# Side-chain changes in a nanobody against an HTH cro/C1-type domain-containing protein

The starting design was a 119-residue nanobody modelled against the N-terminal segment and nearby helices of an HTH cro/C1-type domain-containing protein.

Target sequence: MMKSHPHPGELLREDVLLPLGIEVTDAAQRLGMSRTALSRVINGHAGISPDLAIRLERAGVSTARFWMALQTNYELSRAEQRGQPAVQRLQAA

Starting nanobody, numbered sequentially rather than by an antibody scheme: EVQLVESGGGLVQAGGSLRLSCAASGFTVGLALIYWYRQAPGKQRVVVASIFTDGSTDYSNSVKGRFTISRDNAKNTVYLQMNSLKPEDTAVYYCARYTYSGGILTQHWGQGTQVTVSS

Computed backbone of the complex, before any changes:
């Protein structure tokens, strides 16, 4: 069975920005990025970069490692869902 | 205190249906992003469905078209309607959410409910 993990940008939108009442334009300005770039992240169309993860930590929102772990889990889950070709072991059994 | 209690699991034949419930307390379900996860024997927990605060939903490819997540704000409950069940849907099903407090995101889970689909 393929694994699936939530997109971390959707978590940022729903559980951080929305409860704080922060609009996307204001959040983007505080995080040092364009509104369009942040919008793509929080709508699940772009991943959380290491730069954004660090900025979130400095903005008081969890740790950069937390965000990168969520992003890693999401990306691995998507790759598993796409399937992989036959892969031969690099070591004998 | 945030609590989530799943119910509605059981044994069902392939092609059958079940409706799971997630009774929430300590928060309002209509104001939270809620996930349904499942964990098959020997596998990691994976998300199968989510419902956002605006009521929009998302599904994993394995359940899309067969499962429907919904909520009833008056009962403070989230549901997972599972149709056209397959043996590979056999798992413990959990509802979950994150809370953000003191600069920390914390994930909360229910105890889970077992779904077993026989061929």
């Amino acid at each position: 069975m393929m694994k699936s993990h939530p997109h971390p940008g959707e978590l940022l939108r729903e559980d951080v920005l929305l409860p704080l009442g922060i609009e996307v334009t204001d959040a983007a300005q505080r995080l040092g990025m364009s509104r369009t770039a942040l919008s793509r992240v929080i709508n699940g169309h772009a991943g959380i970069s290491p730069d954004l993860a660090i900025r979130l930590e400095r903005a008081g929102v969890s740790t950069a490692r937390f965000w990168m772990a969520l992003q890693t889990n999401y990306e691995l889950s998507r790759a598993e869902q796409r399937g992989q070709p036959a892969v031969q072991r690099l070591q004998a059994a | 205190e945030v609590q989530l209690v799943e119910s509605g699991g059981g044994l069902v034949q392939a092609g059958g249906s079940l409706r799971l419930s997630c009774a929430a307390s300590g928060f309002t379900v209509g104001l939270a992003l809620i996930y349904w996860y499942r964990q098959a024997p020997g596998k990691q927990r994976v998300v199968v469905a989510s419902i956002f605060t605006d009521g929009s939903t998302d599904y994993s490819n394995s359940v899309k078209g067969r499962f429907t997540i919904s909520r009833d704000n008056a009962k403070n409950t989230v549901y997972l309607q599972m149709n056209s069940l397959k043996p590979e849907d056999t798992a413990v099903y959990y509802c979950a959410r994150y809370t953000y407090s003191g600069g920390i995101l914390t994930q909360h889970w229910g105890q889970g409910t077992q779904v077993t689909v026989s061929s």

Framework Val47 formed a backbone hydrogen bond with target Ser4. Leu33 in CDR1 and Phe52 and Thr53 in CDR2 gathered around target Glu14. In CDR3, Tyr98, Tyr100 and Leu105 covered a hydrophobic surface formed by target Leu11, Val16, Val61, Phe66 and Trp67. All structures and binding effects described here were computed, not measured.

## Tyrosine at 52, proline at 105

With tyrosine in place of Phe52 and proline in place of Leu105, the nanobody was predicted to bind more weakly than the starting design. No reliable pose emerged. Proline may have disrupted packing against target Val16, Phe66 and Trp67, but the changes were not separated.

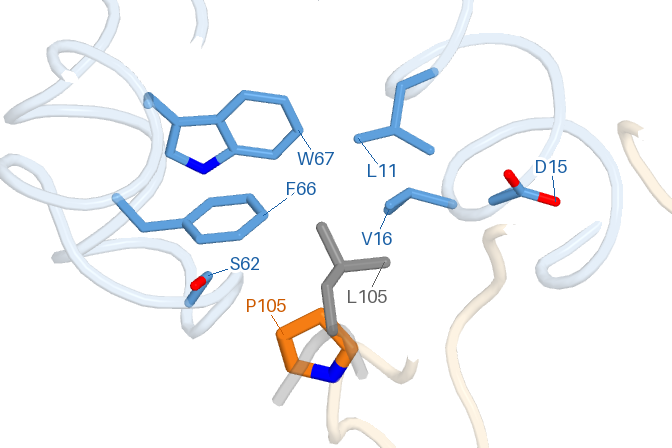
Proline (orange) in place of Leu105 (gray), overlaid on the starting pose, with target Val16, Phe66 and Trp67 (blue). In every panel, a dashed line is a polar contact in that particular model; the discussion ignores those that don't recur across predictions.

## Phenylalanine at 100

The mutant with phenylalanine in place of Tyr100 was predicted to bind much more tightly and became the current lead. The ring still touched target Val16 and Val61, although a hydrogen bond to the target's Gly60 backbone disappeared. That bond perhaps failed to repay the cost of burying a hydroxyl.

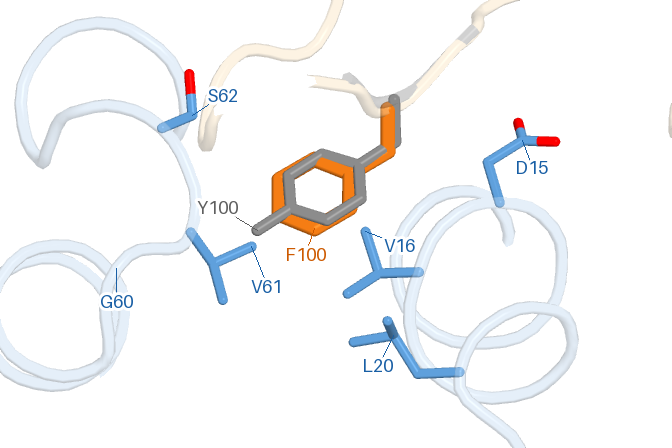
Phenylalanine in place of Tyr100, with target Val16, Gly60 and Val61.

## Leucine at 98, lysine at 100

Leucine in place of Tyr98 and lysine in place of Phe100 greatly weakened predicted binding. Both positions left their former partners as the nanobody changed pose: Leu98 met target Leu70, and Lys100 met target Asn73, Leu76 and Ser77. The original hydrophobic site probably suited rings better than a charge.

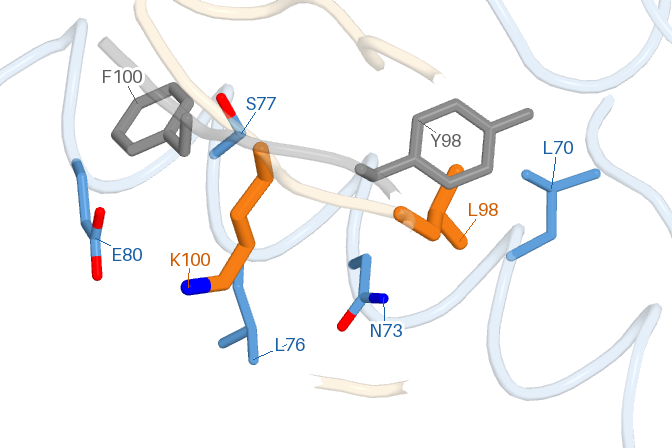
Leucine and lysine in place of Tyr98 and Phe100, the lead overlaid on the mutant's pose, with target Leu70, Asn73 and Leu76.

## Methionine at 53, leucine at 103

Given methionine in place of Thr53 and leucine in place of Gly103, the nanobody was predicted to bind far more weakly. It could not be placed reliably. Thr53 had hydrogen-bonded to target Glu14, and Gly103 to the backbone of target Ser62; either interaction may have suffered.

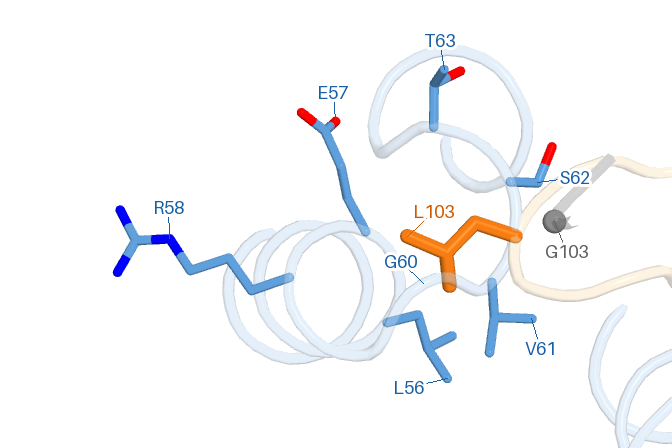
Leucine in place of Gly103, overlaid on the lead's pose, with target Val61 and Ser62.

## Tryptophan at 100, tyrosine at 103

Tryptophan in place of Phe100 and tyrosine in place of Gly103 gave much weaker predicted binding and no dependable pose. The added bulk may have crowded the loop where it had met target Val16, Val61 and Ser62.

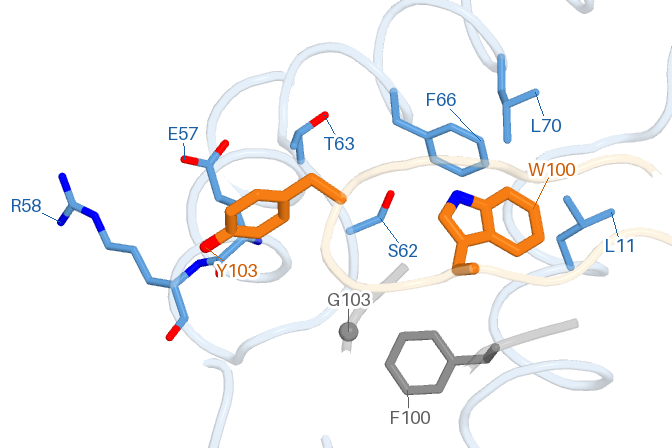
Tryptophan and tyrosine in place of Phe100 and Gly103, overlaid on the lead's pose, with target Ser62 and Phe66.

## Arginine at 53, serine at 54

The mutant carrying arginine in place of Thr53 and serine in place of Asp54 was predicted to bind more tightly and became the current lead. Arg53 lost threonine's side-chain hydrogen bond to target Glu14 but kept the backbone one, while position 54 remained without a steady partner. Phe100 additionally reached target Leu20, and Leu105 reached target Leu11. A more positive loop plausibly suited the acidic helix.

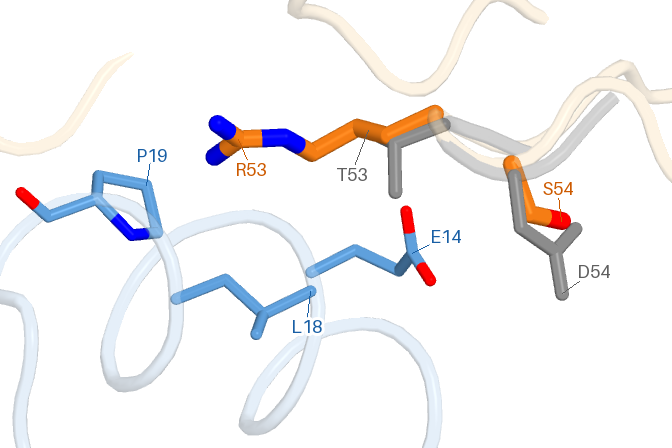
Arginine and serine in place of Thr53 and Asp54, with target Glu14 and Leu18.

## Glutamine at 33, isoleucine at 98

With glutamine in place of Leu33 and isoleucine in place of Tyr98, predicted binding fell far below that of the current lead. The pose was uncertain, and the packing of Leu33 on target Glu14, or of Tyr98 on target Leu11, Asp15 and Phe66, may have been lost.

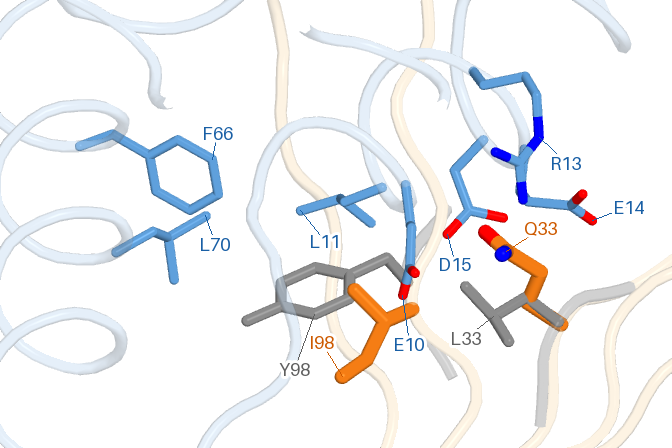
Glutamine and isoleucine in place of Leu33 and Tyr98, overlaid on the lead's pose, with target Leu11, Glu14 and Asp15.

## Lysine at 52, isoleucine at 105

Lysine in place of Phe52 and isoleucine in place of Leu105 produced a mutant predicted to bind more tightly, and both changes were carried forward. Lys52 preserved packing on target Glu10 and Glu14 and added a salt bridge to Glu10, despite the target's nearby Arg13. Ile105 stayed on target Leu11, Phe66 and Trp67, left Val16, and touched Ser62 instead of hydrogen-bonding to it. Leu33 gained packing and Tyr35 a hydrogen bond with target Glu10, whereas Tyr98 lost target Phe66.

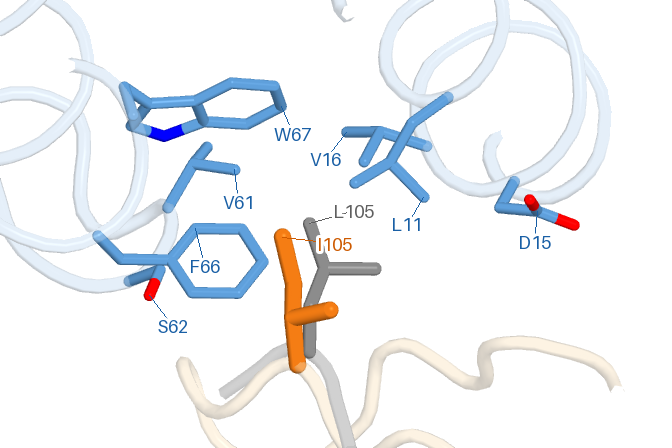
Isoleucine in place of Leu105, with target Leu11, Ser62, Phe66 and Trp67.

## Leucine at 52

With leucine in place of Lys52, the nanobody was predicted to bind more weakly. Packing on target Glu10 and Glu14 survived without the salt bridge, suggesting that lysine's charge mattered.

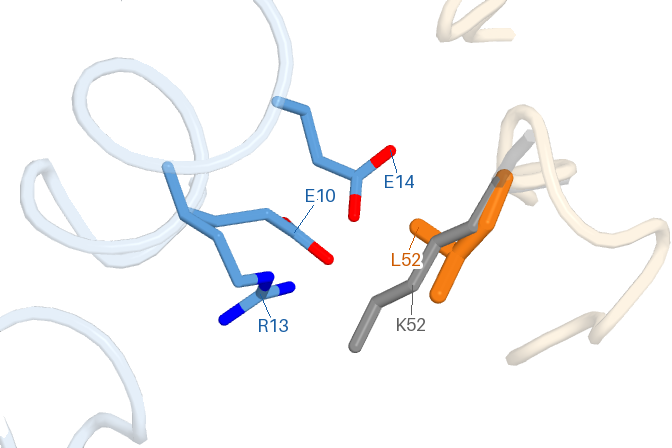
Leucine in place of Lys52, with target Glu10, Arg13 and Glu14.

## Isoleucine at 33

Isoleucine in place of Leu33 weakened predicted binding. Both isomers touched target Glu10 and Glu14, so the contacts did not explain the difference.

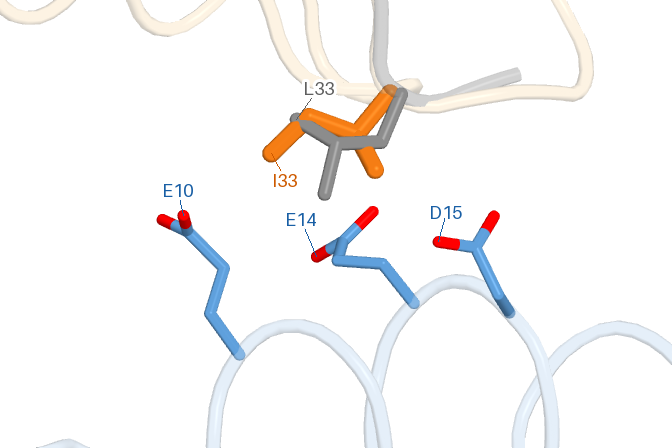
Isoleucine in place of Leu33, with target Glu10 and Glu14.

## Isoleucine at 33, aspartate at 53

The mutant with isoleucine in place of Leu33 and aspartate in place of Arg53 was predicted to bind much more weakly. No convincing pose was found. The loss exceeded that from Ile33 alone, suggesting a further penalty from aspartate, perhaps repulsion by target Glu14.

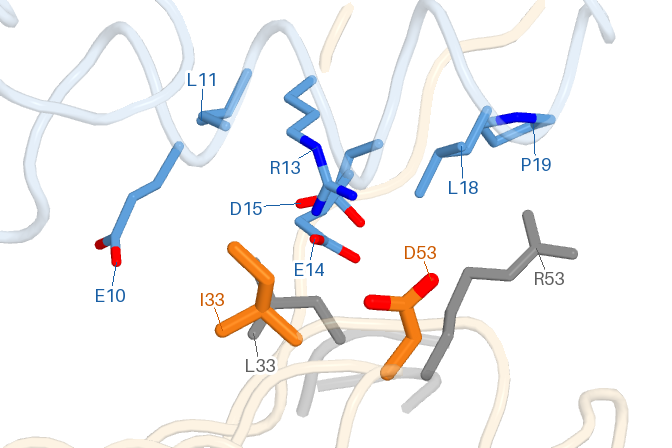
Isoleucine and aspartate in place of Leu33 and Arg53, with target Glu10, Glu14 and Leu18.

## Aspartate at 33

Predicted binding weakened sharply with aspartate in place of Leu33. The new carboxylate lay near target Glu14 and Asp15, which probably repelled it. Arg53 gained salt bridges to both, but its backbone hydrogen bond to Glu14 broke. Tyr35 also lost its bond to target Glu10, and Tyr98 its contact with target Asp15.

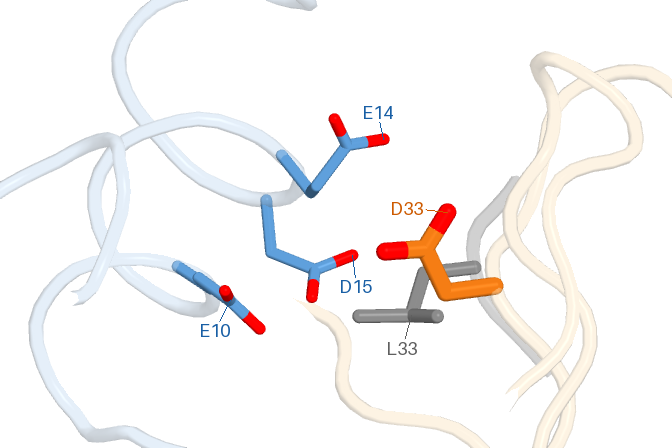
Aspartate in place of Leu33, with target Glu10, Glu14 and Asp15.

## Tyrosine at 33, lysine at 98

Carrying tyrosine in place of Leu33 and lysine in place of Tyr98, the nanobody was predicted to bind far more weakly. Its placement was unresolved. Crowding at target Glu10 and Glu14, or removal of the ring from target Leu11, could have contributed.

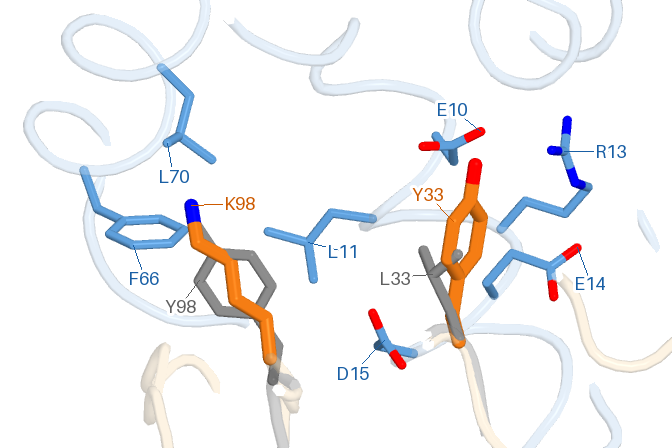
Tyrosine and lysine in place of Leu33 and Tyr98, overlaid on the lead's pose, with target Leu11, Glu14 and Asp15.

## Serine at 52 and 58

Serine in place of both Lys52 and Asp58 gave a mutant predicted to bind more weakly. Ser52 only grazed target Glu14 and offered Glu10 no salt bridge, while Ser58 lost touch with target Met2. Serine was probably too short to maintain these contacts.

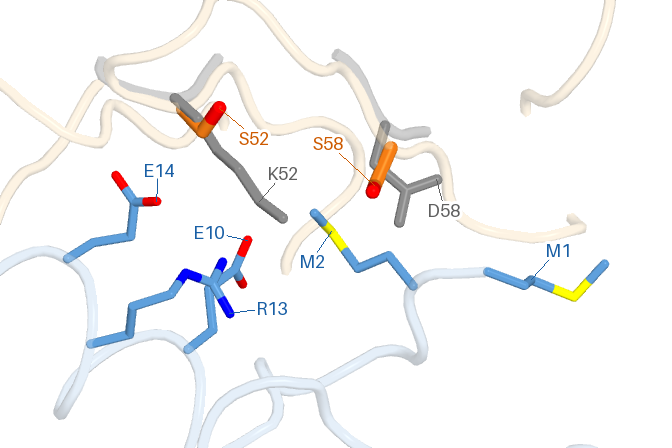
Serines in place of Lys52 and Asp58, with target Met2, Glu10 and Glu14.

## Serine at 33, isoleucine at 100

Much weaker binding was predicted with serine in place of Leu33 and isoleucine in place of Phe100. Ser33 traded packing for a hydrogen bond to target Glu14, while Ile100 kept the ring's partners. Tyr35 switched its hydrogen bond from target Glu10 to Asp15, and Ile105 lost target Leu11. The smaller side chains may have filled the interface less well.

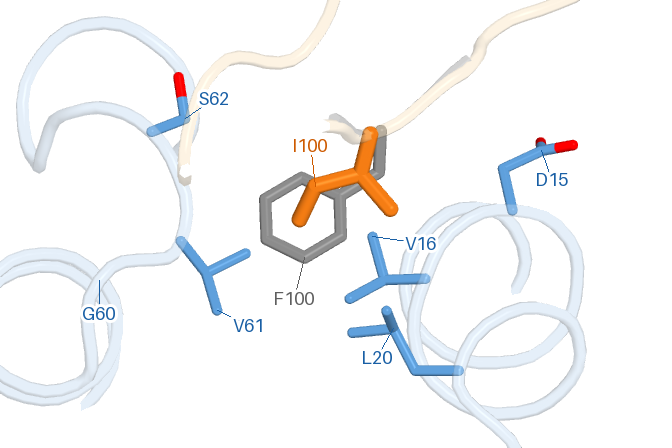
Isoleucine in place of Phe100, with target Val16, Leu20 and Val61.

## Isoleucine at 98

The mutant with isoleucine in place of Tyr98 was predicted to bind much more weakly and lacked a trustworthy pose. Isoleucine presumably could not replace the ring against target Leu11 and Asp15. This change alone could have accounted for the earlier loss alongside Gln33.

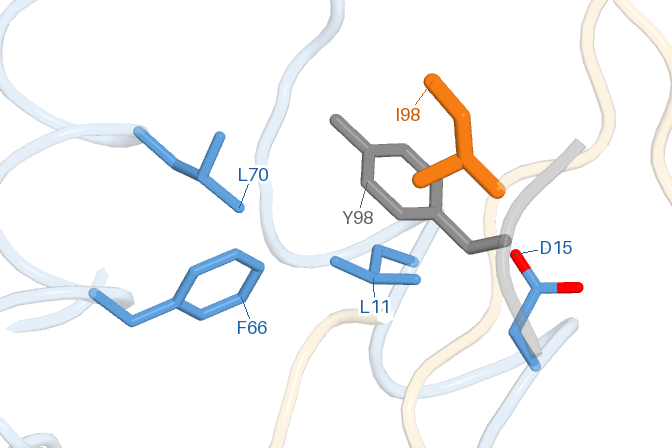
Isoleucine in place of Tyr98, overlaid on the lead's pose, with target Leu11 and Asp15.

## The resulting design and the target's preferences

The best design carried Lys52, Arg53, Ser54, Phe100 and Ile105. It had a confidently modelled interface and was predicted to bind much more tightly than the starting nanobody.

Final sequence: EVQLVESGGGLVQAGGSLRLSCAASGFTVGLALIYWYRQAPGKQRVVVASIKRSGSTDYSNSVKGRFTISRDNAKNTVYLQMNSLKPEDTAVYYCARYTFSGGIITQHWGQGTQVTVSS

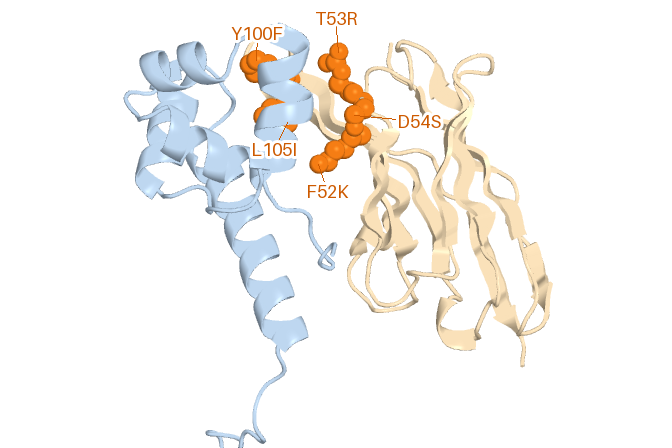
The final complex, with the target pale blue, the nanobody pale orange and the changed side chains as orange spheres.

Facing target Glu10, Glu14 and Asp15, the predictions favored leucine at 33, a hydrogen-bonding Tyr35 and a more positive CDR2: lysine at 52, with Arg53 and Ser54 as a pair. On the hydrophobic surface they favored tyrosine at 98, phenylalanine at 100 and leucine or isoleucine at 105. Backbone hydrogen bonds from Val47, Tyr59 and Gly103 to target Ser4, Met2 and Ser62, respectively, completed the interface.

The predictions disfavored acidic side chains at 33 or 53, even a conservative replacement of Leu33, and loss of the ring at 98. Proline at 105, bulky residues at 103, and lysine, isoleucine or tryptophan at 100 also looked worth avoiding, although each was tested only alongside another change.